The target is an SCP2 domain-containing protein from Bacillaceae.

Target sequence: MRERIDRFASEIQNKKHVLLLVNKLELCLKIEAESGTFYLSFKDGRVDFHETCMHAGYTASISGKDALLEQLFDGDLKLRQGVNMNHISTDCPFRSQLVLESLFYLARPLPV

Starting nanobody, numbered sequentially like the target: QWQLVESGGGLVQAGGSLRLSCTASGFTISDFAMAWYRQTAGNEREWVAFINDDGDTAYAKSVKGRFTISRDNAKNTVYLQMNSLKPEDTAVYYCATFPTGGSDSPRPIYWGQGTPVTVSS

Computed backbone of the complex, before any changes:
């Protein structure tokens, strides 16, 4: 899990067009996996990986099994599909879910 | 119904210029980031240019300095000015919308139908 989340954050930082989309996002996302709890902070056009959310707590969460969350961060599972199939649980507002789905698409590692 | 319609593609000689347009109907683009992608047969769509809802832009390395993306929210249209065209720029060009964090009624990623561009040597 940690490696997948770290790679996702790195891909966003390396893709200028993705950073432009992130620039308007303010969100502290809690990720509840079987292997642990992780945080992604979206603020001021930055994506930061944390153990603790520094913005007065997290603002939304996603949870699921490690394998499904890894597919999500690899861009192999659409967030909305995962939620509709009850594979991913979230309290993110629908608007935030759509923005996150765009980020998972845009941050996708290039195929070999 | 929501539509993105690209236009302005065609055949042009190397070194020439084209201006692509992408007009939205059924929704307003003001709250969306907009992008141009291109696709050759047998390959995945390649990102070309991106413009955020506030007008900030980014370009793929292969087109930087030659292509310019712009938006006119009053006309509900995004443009791609393509200068110094090369045969390698031959592709079907697609516009796309990306929801931003500021949208009150965001939509998923939405794609146009594409406009073909052929650059002859």
């Amino acid at each position: 899990m940690r490696e997948r989340i770290d790679r996702f954050a790195s891909e966003i930082q390396n893709k200028k067009h993705v950073l432009l989309l992130v620039n308007k996002l303010e969100l502290c996302l809690k990720i509840e996996a079987e292997s642990g709890t992780f945080y992604l902070s979206f603020k001021d056009g930055r994506v930061d990986f944390h153990e603790t959310c520094m913005h007065a707590g997290y603002t939304a969460s996603i949870s699921g099994k490690d394998a499904l969350l890894e597919q999500l961060f690899d861009g192999d599972l659409k967030l909305r599909q995962g939620v509709n199939m009850n594979h991913i649980s979230t309290d993110c507002p629908f608007r935030s879910q759509l923005v996150l789905e765009s980020l998972f698409y845009l941050a996708r590692p290039l195929p070999v | 119904q929501w539509q993105l319609v690209e236009s302005g593609g065609g055949l042009v000689q190397a070194g020439g210029s084209l201006r692509l347009s992408c007009t939205a109907s059924g929704f307003t683009i003001s709250d969306f980031a907009m992008a141009w992608y291109r696709q050759t047969a047998g390959n995945e769509r390649e990102w070309v240019a991106f413009i955020n809802d506030d007008g900030d832009t980014a370009y793929a390395k292969s087109v930087k300095g030659r292509f310019t993306i712009s938006r006119d929210n009053a006309k509900n249209t995004v443009y791609l000015q393509m200068n110094s065209l090369k045969p390698e720029d031959t592709a079907v060009y697609y516009c796309a919308t990306f929801p931003t964090g500021g949208s009150d009624s965001p939509r998923p990623i939405y794609w146009g139908q594409g406009t073909p561009v052929t650059v002859s040597s």

All structures and binding outcomes here come from computation, not measurement.

What do F50N and T57N, both in the binder's CDR2 loop, do to the starting design?

Predicted binding is weaker. Binder F50 rests against target H17, L20 and L21, while T57 only grazes target K16 and L20. The mutant cannot be placed reliably, but removing an aromatic ring from two leucines is a plausible cost.

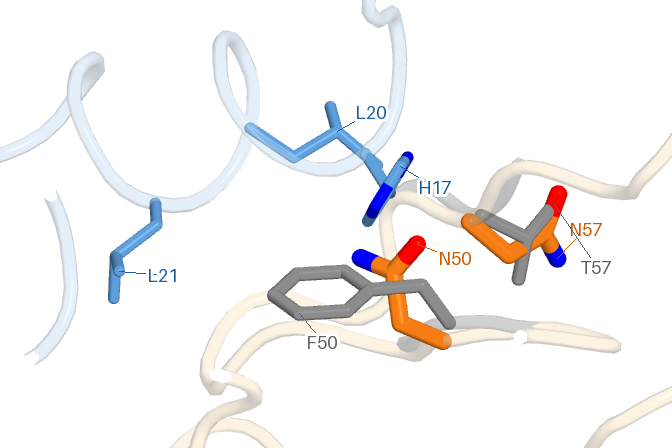
F50N and T57N are overlaid on the earlier pose near target H17, L20 and L21, with old side chains gray, new ones orange and target residues blue. Throughout, dashed lines are the polar contacts of just the one model drawn; only those that persist from model to model count as bonds in the text.

How does T100W, in CDR3, fare?

It ranks lower than the start. Binder T100 lightly touches target L21 and V99. The tryptophan's position is uncertain, and it may be too large for this spot.

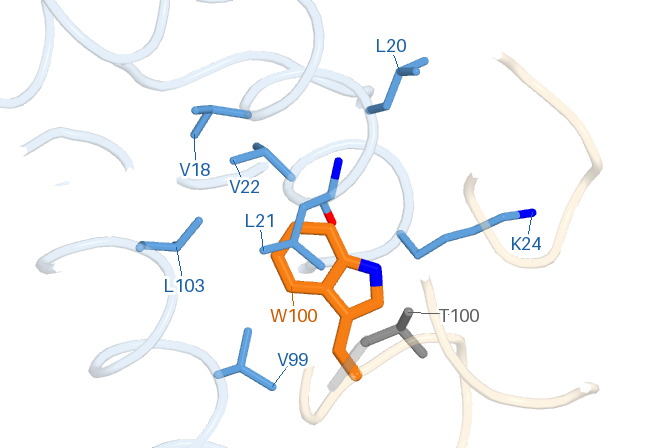
T100W is laid onto the earlier pose, with target L21, K24 and V99 among its neighbors.

What happens with F98Y and G101R in CDR3?

Predicted affinity falls. Binder F98 lies against target L21 and L106, and G101 skims target K24, R95 and V99. No dependable pose emerges. A hydroxyl among leucines or a positive charge near two basic residues could each be responsible.

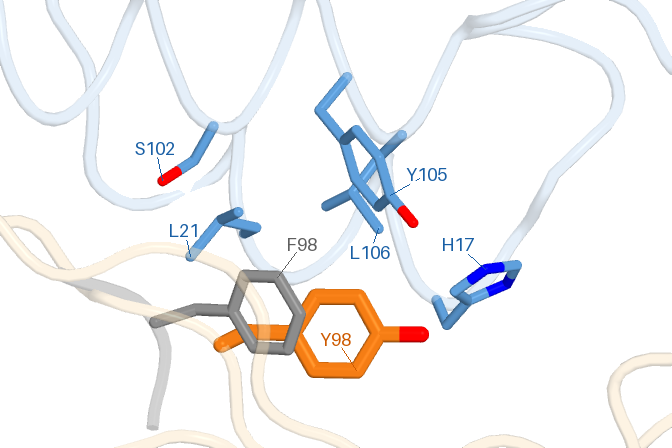
F98Y is shown with target H17, L21, S102, Y105 and L106.

How does T100L in CDR3 compare with the start?

It is inferior by the score, so the starting design stays. Leucine might seem suited to target L21 and V99, which threonine only brushes, but there is no trustworthy pose to explain the result.

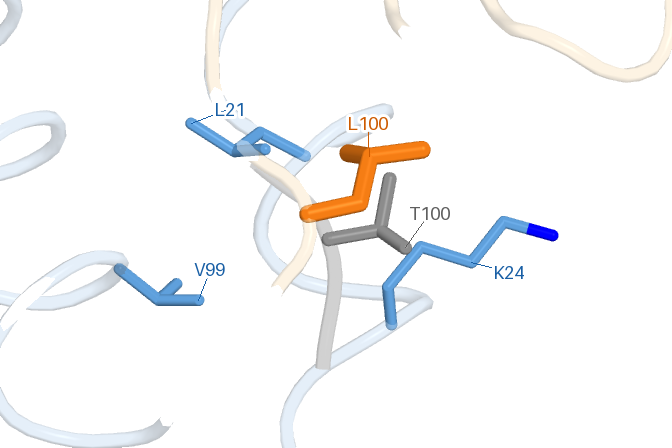
T100L appears beside target L21, K24 and V99.

What follows from D104E and P108A in CDR3?

Predicted binding is stronger, and both mutations are kept. Binder A108 retains proline's contact with target L98, adds target E101 and forms a backbone hydrogen bond to target S102. Binder E104 just reaches target R95, where D104 had no stable contact. In the framework, Y37 meets target Y105, and K64 no longer sits near the like charge of target K16. Alanine has the backbone NH that proline lacks, which may matter, though neither mutation is tested alone.

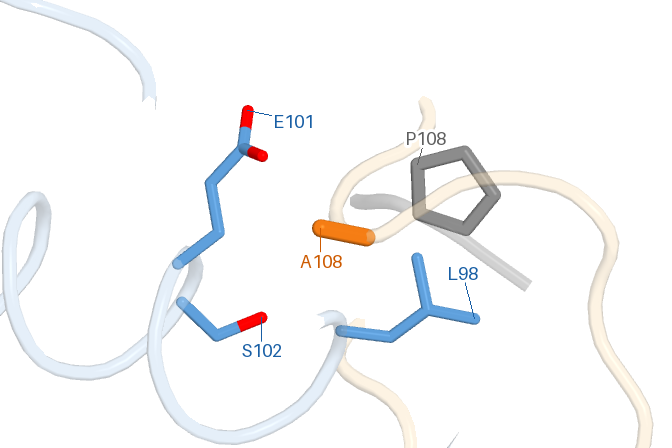
P108A is shown with target L98, E101 and S102.

Where do F98L and R107L, both in CDR3, leave the design?

It ranks far lower than the best design so far. Binder F98 contacts target L21 and L106, whereas R107 hardly touches target L98. The mutant's pose is unresolved. Leucine may fill the ring's space poorly, although the lost charge could also count.

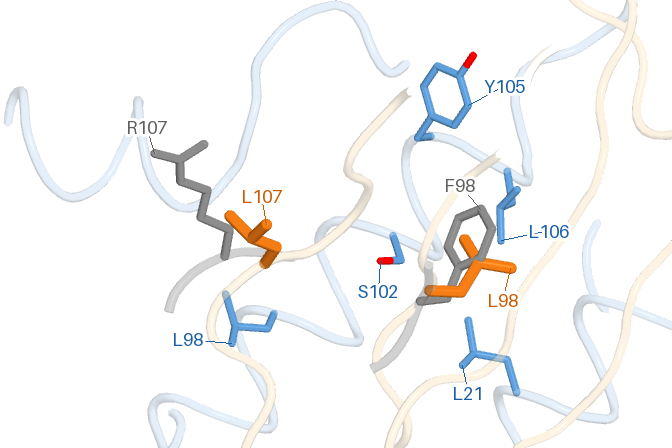
F98L and R107L appear with target L21, L98, S102, Y105 and L106.

What is the effect of F50Y and D54E in CDR2?

The pair is predicted to impair binding greatly. Binder F50 covers target H17, L20 and L21, and D54 forms a salt bridge with target K24. The new contacts are uncertain, but even conservative mutations could bury a hydroxyl or misalign a charge pair.

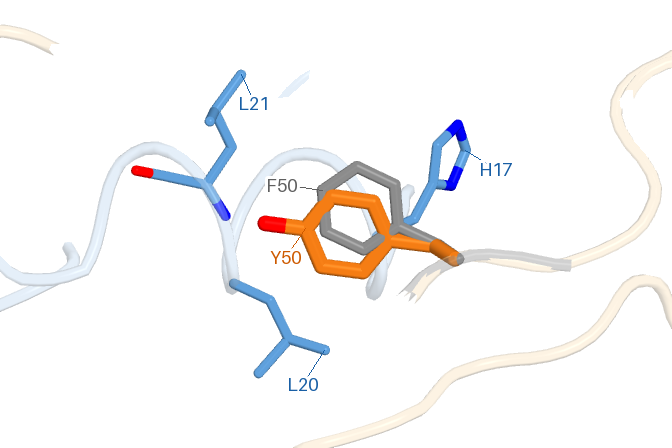
F50Y is superimposed on the earlier pose beside target H17, L20 and L21.

How does the design respond to N52T and A58L in CDR2?

Predicted affinity falls sharply. Binder N52 grazes target L20, and A58 sits against target K16 and H17. Leucine may crowd a site that suits alanine, but with two mutations and no reliable pose, that remains a guess.

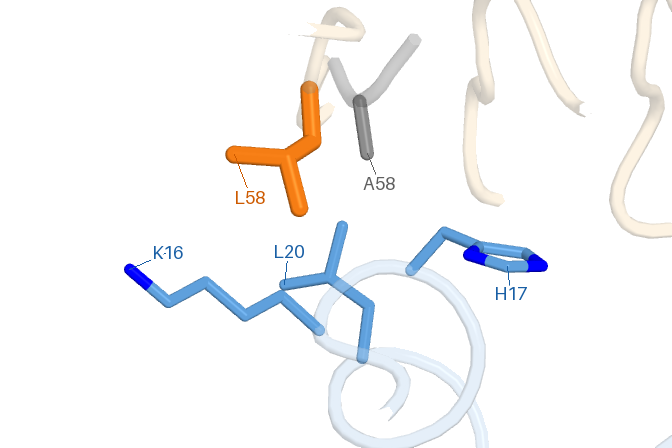
A58L is shown with target K16, H17 and L20.

What about T100I and P106L in CDR3?

Predicted binding is much weaker. Binder T100 brushes target L21 and V99, and P106 brushes target F94. Such light contacts explain little, and the mutant has no settled placement. Extra bulk at position 100 or the loss of proline's rigidity may contribute.

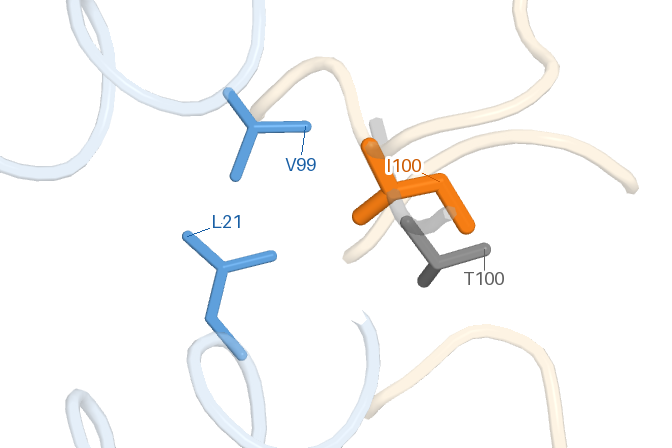
T100I appears next to target L21 and V99.

How do D53E in CDR2 and S103G in CDR3 perform together?

The design ranks lower, and neither is kept. Binder E53 just reaches target K24, where D53 had no lasting contact. At position 103, a light touch on target R95 becomes a backbone hydrogen bond. Binder T57 gains another to target K16, while A108 loses its packing against target L98. That loss or glycine's flexibility may outweigh the added bonds.

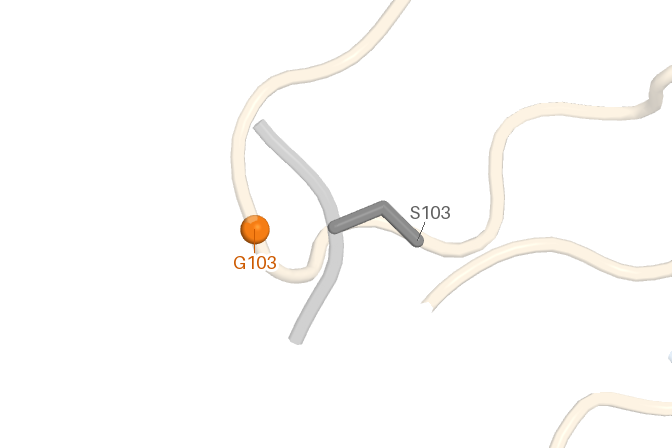
S103G is shown with no target residue near enough to draw.

What comes of P99Y and R107K in CDR3?

Predicted affinity rises, and both are carried forward. Binder P99 contacts only target L98, but Y99 spreads across target R95, L98 and V99. Binder K107, like the arginine, merely skims target L98. Binder T100 also settles against target L21, and G102 gains a backbone hydrogen bond to target R95. The ring's broader coverage may help, though its effect is not isolated.

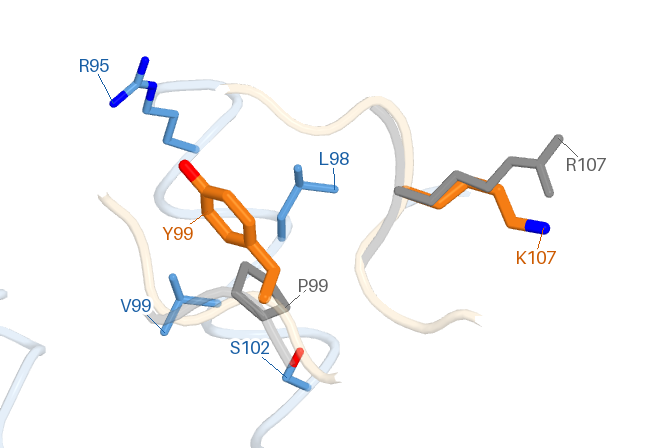
P99Y and R107K appear with target R95, L98, V99 and S102.

How does D53W in CDR2 compare with the best design so far?

It is far inferior by the score. By this stage, binder D53 has a salt bridge with target K24. Tryptophan lies against that lysine instead, and the pose shifts, suggesting that packing cannot replace the charge pair.

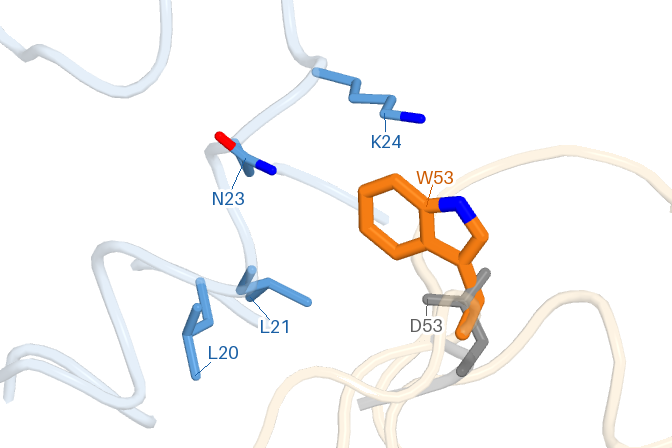
D53W is shown with target L20, L21, N23 and K24.

What does G101L in CDR3 do?

It is predicted to improve binding greatly and is kept. Glycine scarcely touches target V99, whereas leucine nestles against target L25, R95 and V99, probably filling a largely nonpolar space. Binder N52 regains a hydrogen bond to the backbone of target L20. The gain comes even though binder T100 loses its packing with target L21 and G102 its bond to target R95.

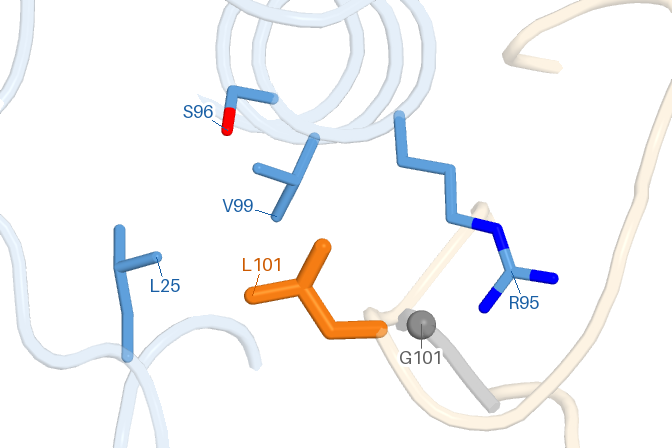
G101L appears among target L25, R95, S96 and V99.

What results from D56S in CDR2 with L101K in CDR3?

Predicted binding is far weaker. Binder D56 leans on target L20, and L101 on target L25, R95 and V99. The mutant's arrangement is unclear, but lysine would bring a positive charge to nonpolar residues and an arginine, and serine may cover less of target L20.

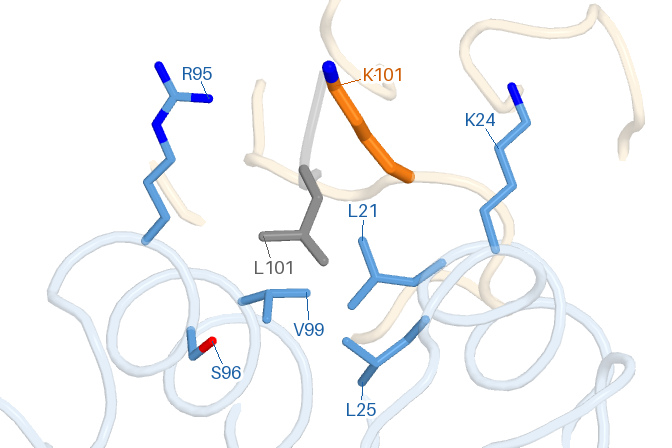
L101K is overlaid on the earlier pose near target K24, L25, R95 and V99.

How do N52W in CDR2 and F98E in CDR3 fare?

Together they rank much lower. Binder N52 touches target L20 and hydrogen-bonds to its backbone, while F98 now rests on target S102, Y105 and L106. No convincing pose is found. Tryptophan could disrupt the bond, and glutamate would put a charge against a mostly hydrophobic surface.

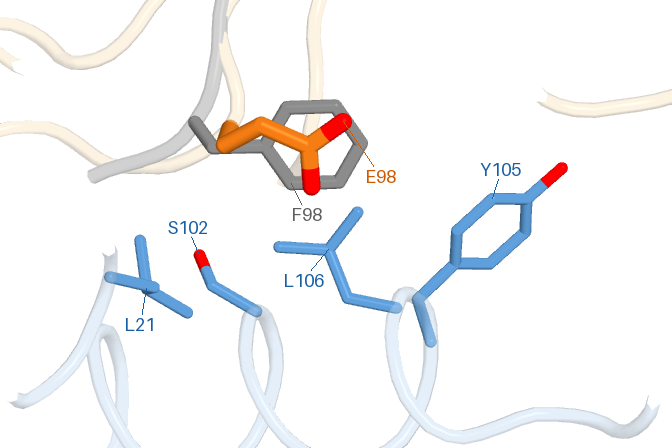
F98E is laid onto the earlier pose beside target L21, S102, Y105 and L106.

What happens when CDR3 takes S103E and A108R?

Predicted affinity falls steeply. Binder S103 only grazes target R95, but A108 fits against target L98 and E101 and bonds through its backbone to target S102. The new geometry is uncertain. Arginine may be too bulky here despite the nearby glutamate.

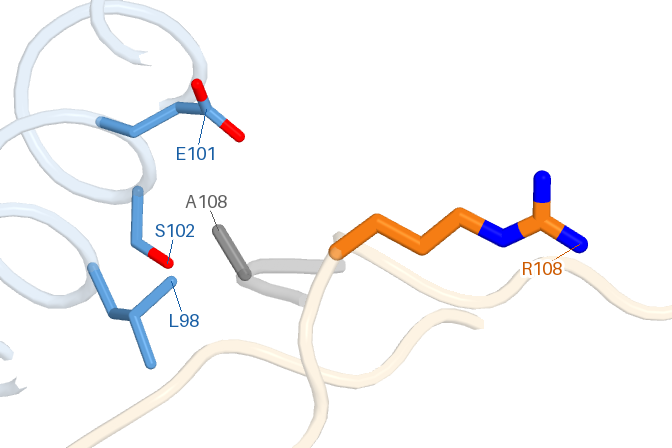
A108R is shown with target L98, E101 and S102.

What do Y99R and E104Y in CDR3 do?

They are predicted to impair binding severely. Binder Y99 covers target R95, L98 and V99, with a backbone hydrogen bond to target S102, while E104 brushes target R95. The mutant cannot be positioned with confidence. Losing the ring may hurt, as may making the loop more positive near that arginine.

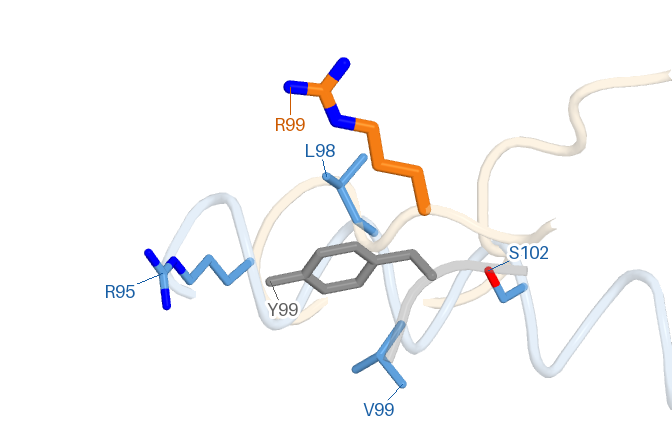
Y99R is superimposed on the earlier pose with target R95, L98, V99 and S102.

The best design overall carries P99Y, G101L, D104E, R107K and P108A. It ranks far higher than the start, and its interface is predicted with confidence.

Final sequence: QWQLVESGGGLVQAGGSLRLSCTASGFTISDFAMAWYRQTAGNEREWVAFINDDGDTAYAKSVKGRFTISRDNAKNTVYLQMNSLKPEDTAVYYCATFYTLGSESPKAIYWGQGTPVTVSS

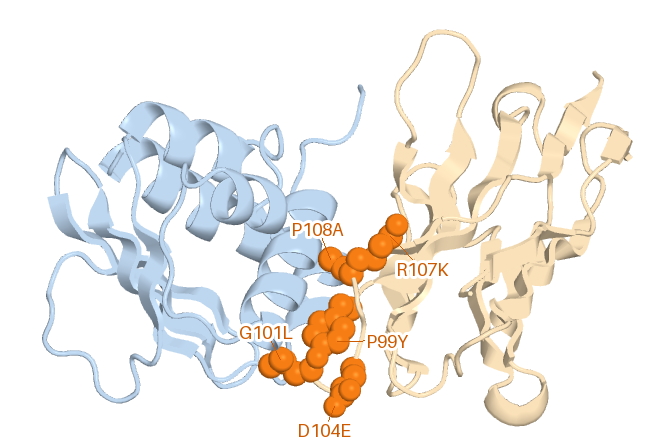
The final complex shows the target in pale blue and the binder in pale orange, with mutated side chains as orange spheres.

The predictions favor aromatic and nonpolar side chains against the target's helices. Binder F50 covers target H17, L20, L21 and L106, and binder F98 meets target S102, Y105 and L106. Binder Y99 and L101 share the patch around target R95 and V99, with leucine at 101 the only gain traced to a single mutation. Binder Y37, I109 and W111 gather around target Y105.

They also favor aspartates at binder 53 and 54 facing target K24, asparagine at 52 bonding to the backbone of target L20, and small residues at binder 58 and 108. They disfavor tryptophan at 53 and larger hydrophobic residues at 100. On the less certain evidence of paired mutations, they also disfavor replacing F50 or F98, adding bulk at 58 or 108, and placing a positive charge at 99 or 101.